The target is a Dabb family protein from Propionibacteriales.

Target sequence: MTAPHQAQPPLQHIVLLKFPQALTATDDAEMRAMVAGWPDAIGSMDELHFGGDLTGERTRGYQYLMFTVFADADTLASYVAHPAHQEFVAWLDARGCERLAFDYYLDESTRFA

Starting binder sequence: GIRVRTVTFEVKGGVTVTVTAYYVVIGNRLRVLRIDVDVEVEDPDEVTPRVAVVAYPVRDNPGRDIVAVLVRVYRGDEYTREFFSFELEN

Folding the sequences together gives this model.
Amino acid sequence: MTAPHQAQPPLQHIVLLKFPQALTATDDAEMRAMVAGWPDAIGSMDELHFGGDLTGERTRGYQYLMFTVFADADTLASYVAHPAHQEFVAWLDARGCERLAFDYYLDESTRFA
Amino acid sequence: GIRVRTVTFEVKGGVTVTVTAYYVVIGNRLRVLRIDVDVEVEDPDEVTPRVAVVAYPVRDNPGRDIVAVLVRVYRGDEYTREFFSFELEN
């Protein structure tokens, strides 16, 4: 007799971006516009926030943070494989962008307020 | 009062995108109230345009916002992408 299947909690996926040179205003705008189109092109994200660091003082050279939340691991996998996301990855790679990613589940063990 | 800026872009694939931003000046900063997007397509049976727009303050330049516009023009499951931008000023 197996235990009932439990729905997974939402999955938080954070990515920090570090470019070897600060993006021009035009490149910054293009990057943000690509991401702004994801809700229509990809869909199925619970949260999508993307922005630049205010000060640059404590970031070890990382300039941008993308905050995403997905309903489950399958939804995250679909996002990773999606052409609009792959387009963005290619855009980042063309500019030498380093990434630092951090994932955890949003449940009672990680939500304190 | 409310300020209005309208810009039109010609996009490959017979697509024309007109973006109208409505904004106000608050102190030395801008606040975007609404952005309207109008899309005209020469052959809507051939292509489907999708437009993404975001507006935000130019870093370290109060009283100026950038409006960034990305257009994906689909033919079936494949698309081409074009990027445009313009500024809003005090």
């Amino acid at each position: 007799m197996t235990a009932p299947h439990q729905a997974q909690p939402p999955l938080q996926h954070i990515v920090l971006l570090k470019f070897p040179q600060a993006l021009t205003a035009t490149d910054d705008a293009e990057m943000r516009a690509m991401v702004a189109g994801w809700p229509d092109a990809i869909g199925s994200m619970d949260e999508l926030h993307f922005g630049g660091d205010l000060t640059g003082e404590r970031t070890r050279g990382y300039q941008y943070l993308m905050f995403t939340v997905f309903a489950d691991a399958d939804t995250l996998a679909s996002y990773v494989a999606h052409p609009a996301h792959q387009e963005f990855v290619a855009w980042l790679d063309a500019r030498g962008c380093e990434r630092l990613a951090f994932d955890y589940y949003l449940d009672e063990s990680t939500r304190f307020a | 009062g409310i300020r209005v800026r309208t810009v039109t872009f010609e996009v490959k694939g017979g697509v024309t995108v007109t973006v109208t931003a409505y904004y106000v000046v608050i102190g030395n900063r801008l606040r975007v109230l609404r952005i309207d997007v109008d899309v005209e397509v020469e052959d809507p049976d051939e292509v489907t345009p999708r437009v993404a727009v975001v507006a935000y303050p130019v870093r370290d330049n109060p009283g100026r916002d950038i409006v960034a516009v990305l257009v994906r023009v689909y033919r079936g499951d494949e698309y081409t992408r074009e990027f445009f931008s313009f500024e809003l000023e005090n």

All structures and outcomes here are computed predictions, not measurements.

## Step 1: A52G+D65F

The binder's Ala52, on strand 4, rests against target Ala36, while its Asp65, on strand 5, has no steady contact. For the A52G+D65F variant, the predicted strength of binding grows greatly, making it the running best.

Gly52 grazes target Ala33, Ala36 and Gly37, and Phe65 makes no lasting contact. Binder Arg50 gains a hydrogen bond to the backbone of target Asp40. Losing a methyl group may let the strand settle closer, but neither replacement can be credited separately.

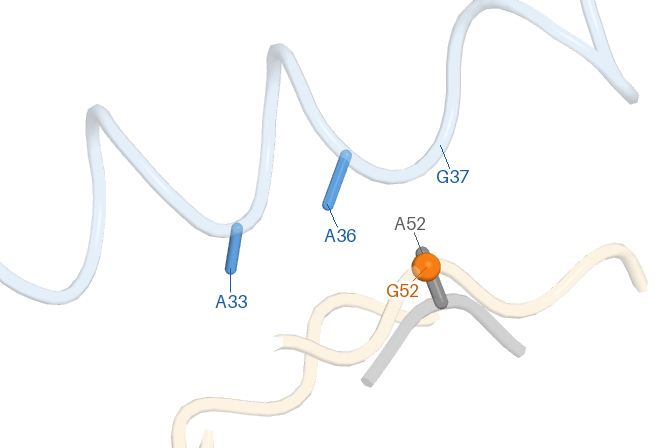
A52G near target Ala33, Ala36 and Gly37, with the old side chain gray, the new one orange and target residues blue. These views use one predicted model apiece and draw its polar contacts as dashes; the text follows the consensus of the predictions, so the two can differ.

## Step 2: G52M+Y56E

Gly52 skims the target, while its strand neighbor Tyr56 lies against target Ala29 and Arg32 and hydrogen-bonds to Asp28 and the Ala29 backbone. G52M+Y56E is expected to weaken the complex severely and is dropped.

Met52 meets target Ala36 and Gly37. Glu56 forms a salt bridge with Arg32 but sits near the like-charged Asp28. That repulsion, the missing ring and added bulk at 52 could all contribute.

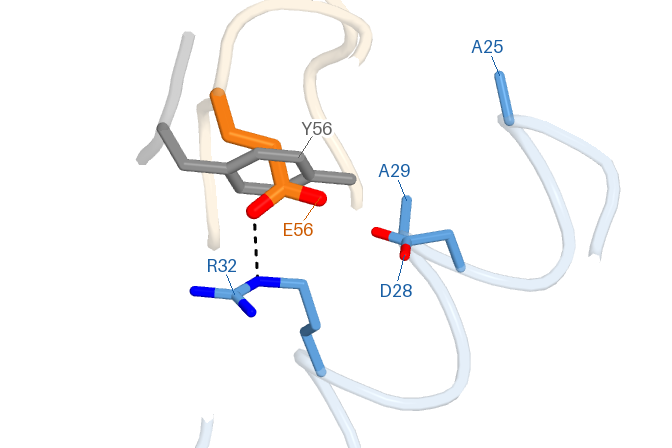
Y56E with target Ala25, Asp28, Ala29 and Arg32.

## Step 3: L33E

The binder's Leu33, on strand 3, has no stable contact with the target. With L33E on the binder, predicted binding is up against the running best, and the replacement is carried forward.

Glu33 also stays off the interface, so the contacts do not explain the gain.

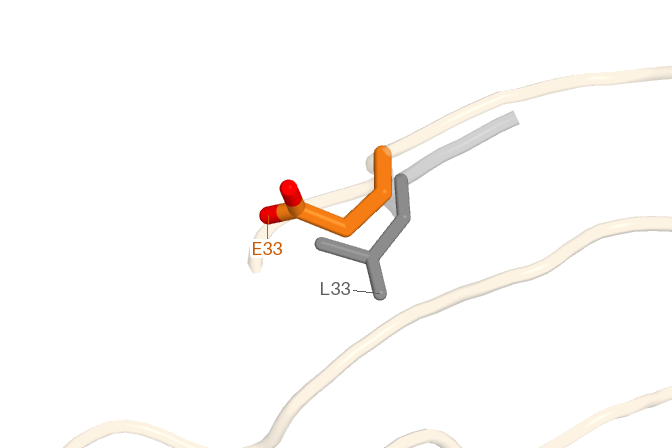
L33E, with no target residue close enough to draw.

## Step 4: Y74S

Tyr74, on strand 5, only brushes target Ala41. With Y74S in place, the binder is predicted to fall far short of the running best, which stands.

Ser74 loses that contact, and binder Arg50 loses its hydrogen bond to the target's Asp40 backbone. The tyrosine may support this edge of the interface more than its light contact suggests.

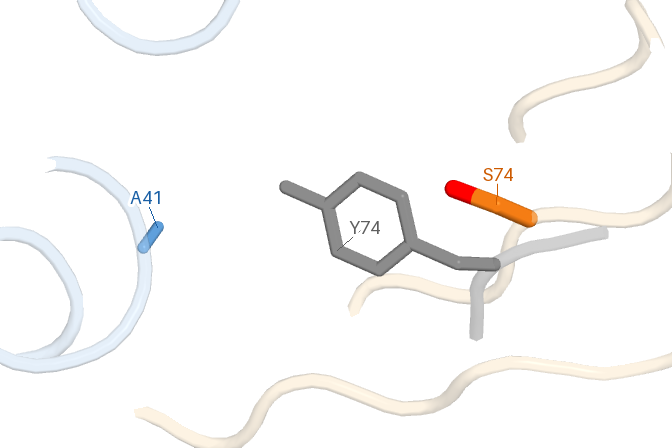
Y74S beside target Ala41.

## Step 5: V54W+L70S+R72M+F83R

Binder Val54 contacts target Arg32 and Ala36, Leu70 covers Ala33 and Met34, and Phe83 lies over Ala29, Glu30 and Ala33. Binder Arg72 pairs with Glu87 and hydrogen-bonds to the Met34 backbone. As modeled, the four replacements appear to impair binding severely, and none is kept.

The variant cannot be placed reliably on the target. Reshaping three nonpolar contacts while removing a salt bridge probably disrupts the fit, though no single cause is isolated.

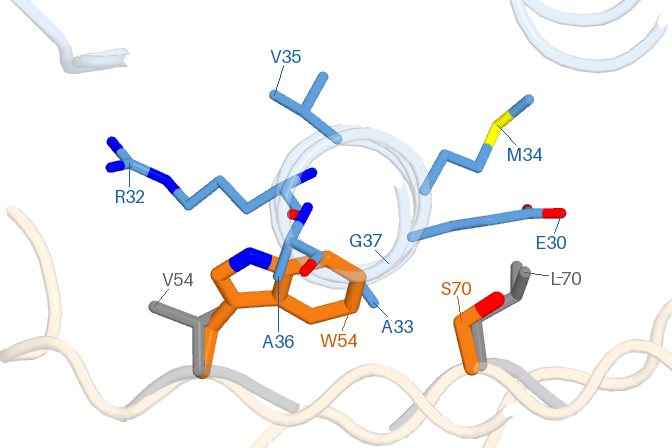
V54W and L70S laid onto the earlier design's pose, near target Arg32, Ala33, Met34 and Ala36.

## Step 6: I66K

Ile66, on strand 5, lightly touches target Ala29. For the I66K variant, predicted binding strength shrinks sharply, so isoleucine stays.

Lys66 makes the same faint contact, leaving the loss unexplained at the interface. Isoleucine branches at its beta carbon, which suits strands, so its role may be structural.

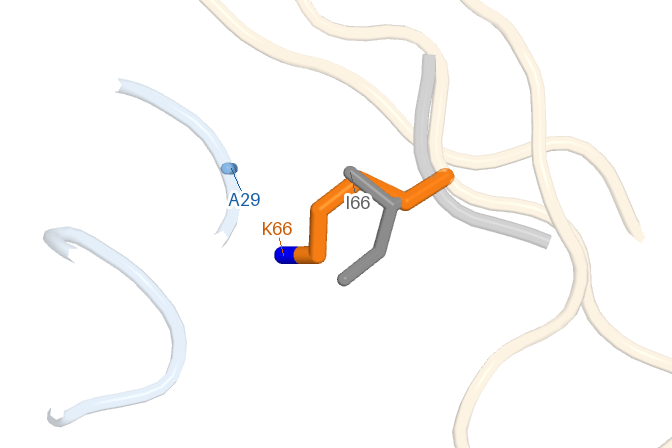
I66K beside target Ala29.

## Step 7: G52F+Y56E

Gly52 sits just off target Ala33, Ala36 and Gly37, and Tyr56 engages Asp28, Ala29 and Arg32. This pair is expected to weaken the complex greatly and is set aside.

Phe52 reaches target Gly37 and Asp40, while binder Arg50 loses contacts with Asp40 and Ala41. Glu56 leans on Arg32 without the tyrosine's hydrogen bonds. Crowding at 52 and lost bonds at 56 are both plausible causes.

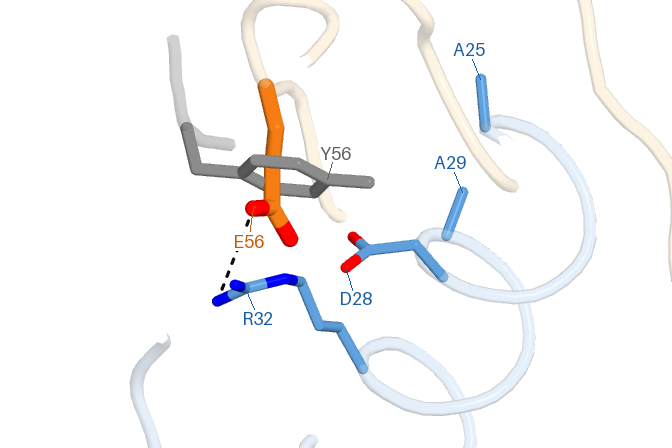
Y56E among target Ala25, Asp28, Ala29 and Arg32.

## Step 8: A68F

Ala68, on strand 5, sits against target Ala29. A68F sends predicted binding far down relative to the running best and is discarded.

No dependable bound arrangement emerges. Two facing alanines imply a narrow gap between strand and helix, probably too narrow for a phenyl ring.

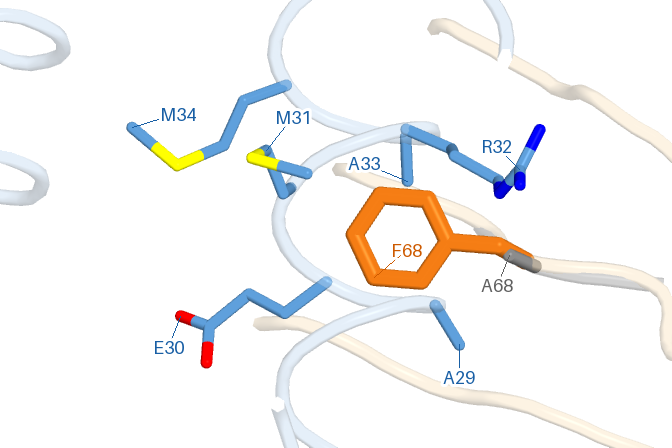
A68F laid onto the earlier design's pose, near target Ala29, Glu30, Arg32 and Ala33.

## Step 9: R59M+I66N+R81N+F83H

The binder's loop residue Arg59 has no steady partner in the running best, and Ile66 grazes target Ala29. On strand 6, Arg81 forms salt bridges with target Glu30 and Glu87, and Phe83 covers Ala29, Glu30 and Ala33. With these replacements, the binder is predicted to underperform the running best, which remains.

Met59 and Asn66 change little in their contacts. Asn81 only skims Glu87, His83 gives up Ala29, and binder Tyr56 loses its hydrogen bond to Asp28. The cost may come from these losses together.

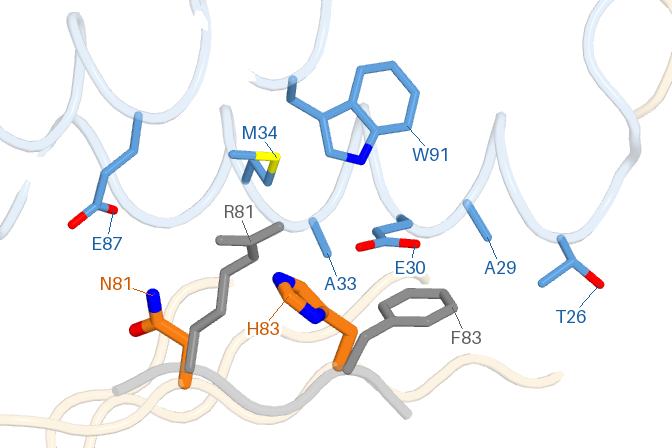
F83H and R81N with target Ala29, Glu30, Ala33, Met34 and Glu87.

## Step 10: Y56E+I66M

Tyr56 holds target Asp28, Ala29 and Arg32, with Ile66 at the fringe of Ala29. In the model, Y56E+I66M appears to impair binding heavily and is not adopted.

Glu56 again pairs with Arg32 close to the negative Asp28, and Met66 brushes Ala25 and Ala29. Every Y56E variant so far fares much worse, suggesting that a salt bridge cannot replace the tyrosine, although each carries a second replacement.

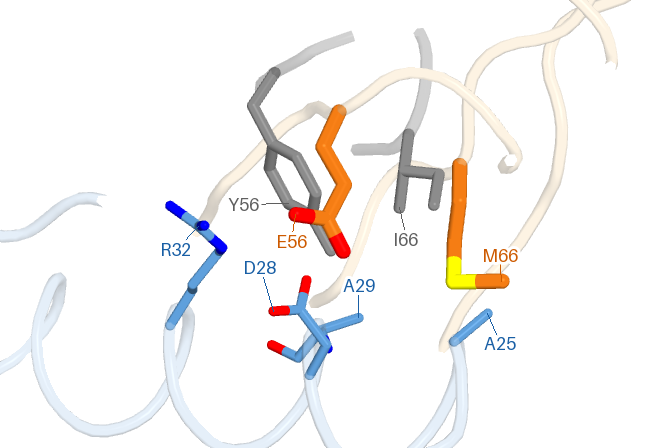
Y56E and I66M with target Ala25, Asp28, Ala29 and Arg32.

## Step 11: I66L+Y74F

Ile66 and Tyr74 make glancing contacts with target Ala29 and Ala41, respectively. For I66L+Y74F, computed binding strength shrinks greatly, and the running best holds.

Leu66 still grazes Ala29, but Phe74 loses Ala41 and binder Val54 loses Ala36. Isoleucine's branching or tyrosine's hydroxyl may matter, but these small contact changes hardly explain so large a drop.

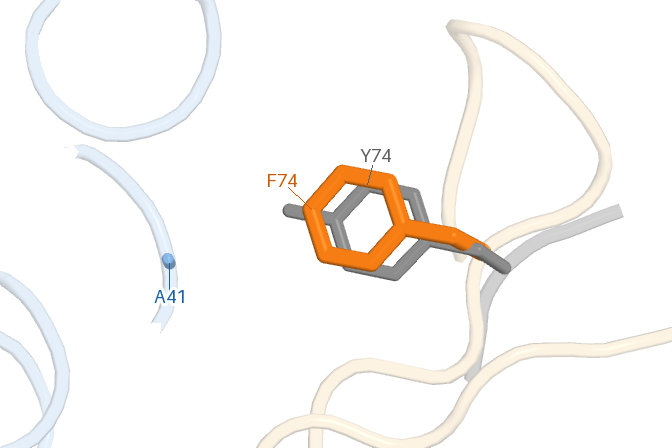
Y74F beside target Ala41.

## Step 12: I66K+F83D

Ile66 just reaches target Ala29, and Phe83 spans Ala29, Glu30 and Ala33. I66K+F83D is expected to leave the complex much weaker and is not retained.

The prediction yields no trustworthy placement. Asp83 would remove a ring and bring negative charge near target Glu30, but I66K alone already causes a large predicted loss.

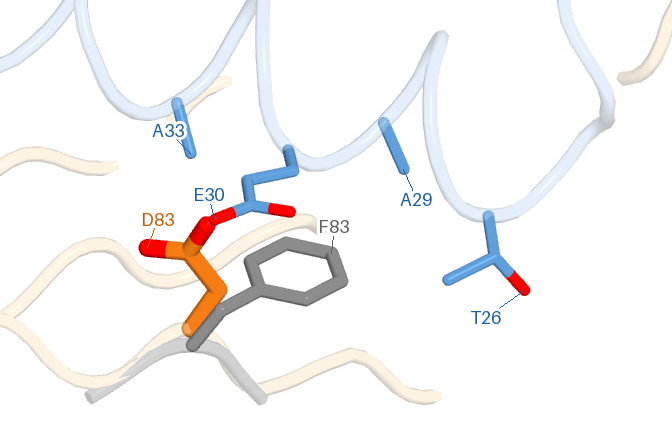
F83D laid onto the earlier design's pose, near target Ala29, Glu30 and Ala33.

## Step 13: V54Q+Y56H

On strand 4, Val54 lies against target Arg32 and Ala36, and Tyr56 contacts Asp28, Ala29 and Arg32. With V54Q+Y56H, predicted binding is steeply down, so the running best stays.

Gln54 keeps valine's partners. His56 hydrogen-bonds to Arg32 but loses Asp28 and Ala29, and binder Arg81 loses its salt bridge to Glu30. Histidine may be too short to do the tyrosine's job, though Gln54 could share the blame.

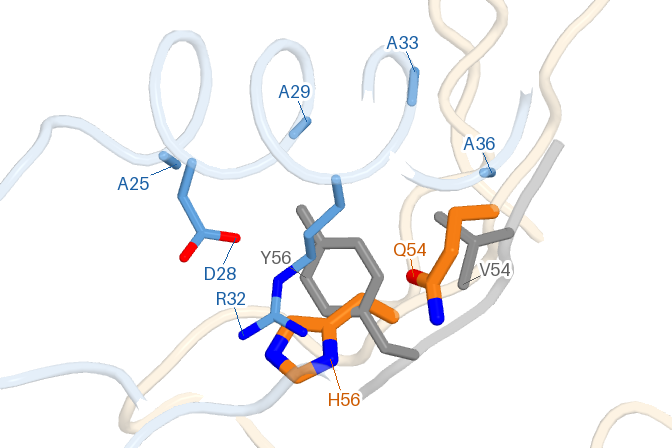
Y56H and V54Q with target Asp28, Ala29, Arg32 and Ala36.

## Step 14: E42L+G52N+R59D+E89D

The binder's Glu42 and Arg59, in loops, and Glu89, on strand 6, lack steady contacts, while Gly52 skims target Ala33, Ala36 and Gly37. Carrying these replacements, the binder is predicted to trail the running best by far, and none is kept.

Its position on the target becomes uncertain. Asn52 is the likeliest cause, since it adds polar bulk facing small nonpolar residues, but the others cannot be excluded.

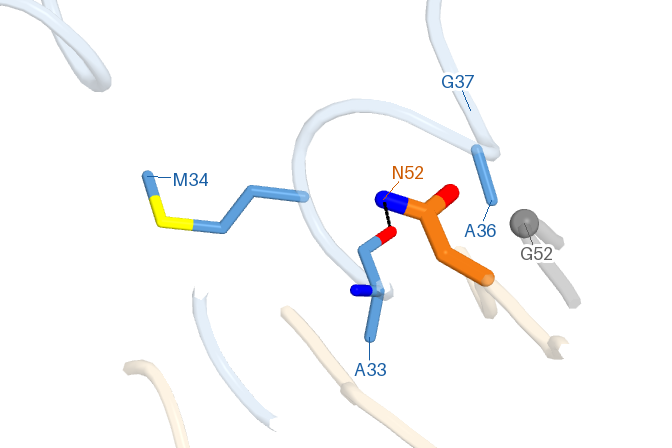
G52N near target Ala33, Met34, Ala36 and Gly37.

## Step 15: G52A+L70Q+R81N+F83Y

Gly52 grazes the target around Ala36, and Leu70 covers Ala33 and Met34. Arg81 pairs with target Glu30 and Glu87, and Phe83 rests on Ala29, Glu30 and Ala33. As modeled, this combination appears to enhance binding and becomes the running best.

Ala52 regains Ala36, Gln70 keeps Ala33, Asn81 hydrogen-bonds to Glu87, and Tyr83 lies over Glu30, Ala33 and Met34. Binder Arg72 gains a salt bridge with Asp40 and contact with Ala41, while Arg50 loses its backbone bond to Asp40. Tyr83 may compensate for Leu70 at Met34, but the gain belongs to the whole set.

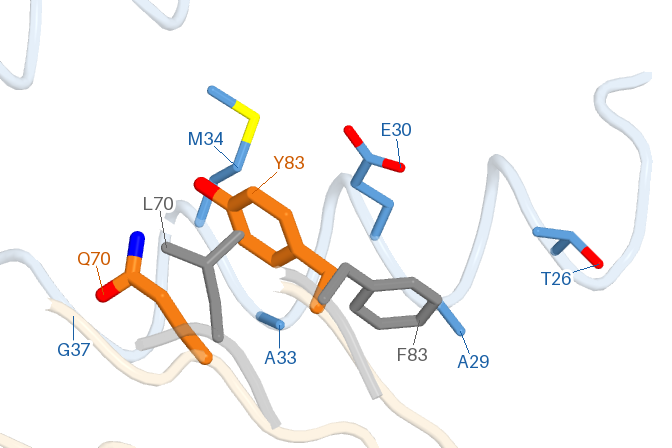
F83Y and L70Q with target Glu30, Ala33, Met34 and Gly37.

## Step 16: A52N+D60E+Q70L+N81Q

Binder Ala52 and Gln70 touch target Ala36 and Ala33, respectively, Asn81 hydrogen-bonds to Glu87, and Asp60, in a loop, has no steady contact. For this variant, predicted binding strength shrinks drastically, and it is dropped.

No reliable complex is predicted. Leu70 was tolerated earlier, whereas both Asn52 variants lose a dependable placement, which points to position 52 without isolating it.

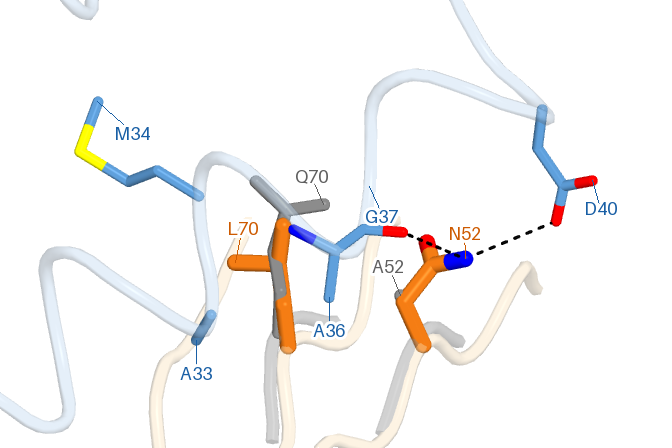
A52N and Q70L near target Ala33, Met34, Ala36, Gly37 and Asp40.

## The resulting design

The best design comes from step 15 and differs from the start by L33E+D65F+L70Q+R81N+F83Y. It has a confidently modeled interface and is predicted to bind far better than the starting binder.

Final binder sequence: GIRVRTVTFEVKGGVTVTVTAYYVVIGNRLRVERIDVDVEVEDPDEVTPRVAVVAYPVRDNPGRFIVAVQVRVYRGDEYTNEYFSFELEN

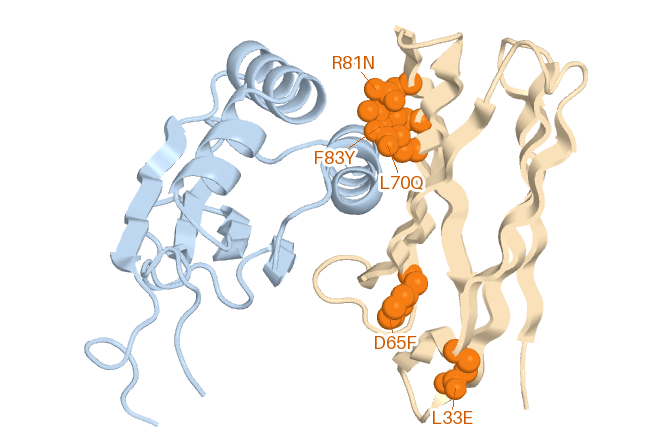
The whole final complex, with the target pale blue, the binder pale orange and side chains that differ from the start as orange spheres.

## What the target wants

The predictions favor binder strands 4 to 6 lying close against the target's alanine-rich helical surface around Ala29, Ala33 and Ala36. That fit favors small side chains: glycine or alanine at binder position 52, alanine at 68 and valine at 54. Binder Tyr56 covers target Arg32 and bonds to the Ala29 backbone. Phenylalanine or tyrosine at 83 covers Glu30 and Ala33, and leucine or glutamine at 70 can serve beside it.

Polar groups suit the acidic edges. Binder Arg50 and Arg72 pair with target Asp40, while Tyr79 and Asn81 hydrogen-bond to Glu87. The predictions also favor keeping binder Ile66 and Tyr74 despite their faint contacts, along with Glu33 away from the interface.

They disfavor a ring at 68, lysine at 66 and serine at 74. On evidence from combined replacements only, they also disfavor anything larger than alanine at 52, giving up Tyr56, and acidic side chains facing target Asp28 or Glu30.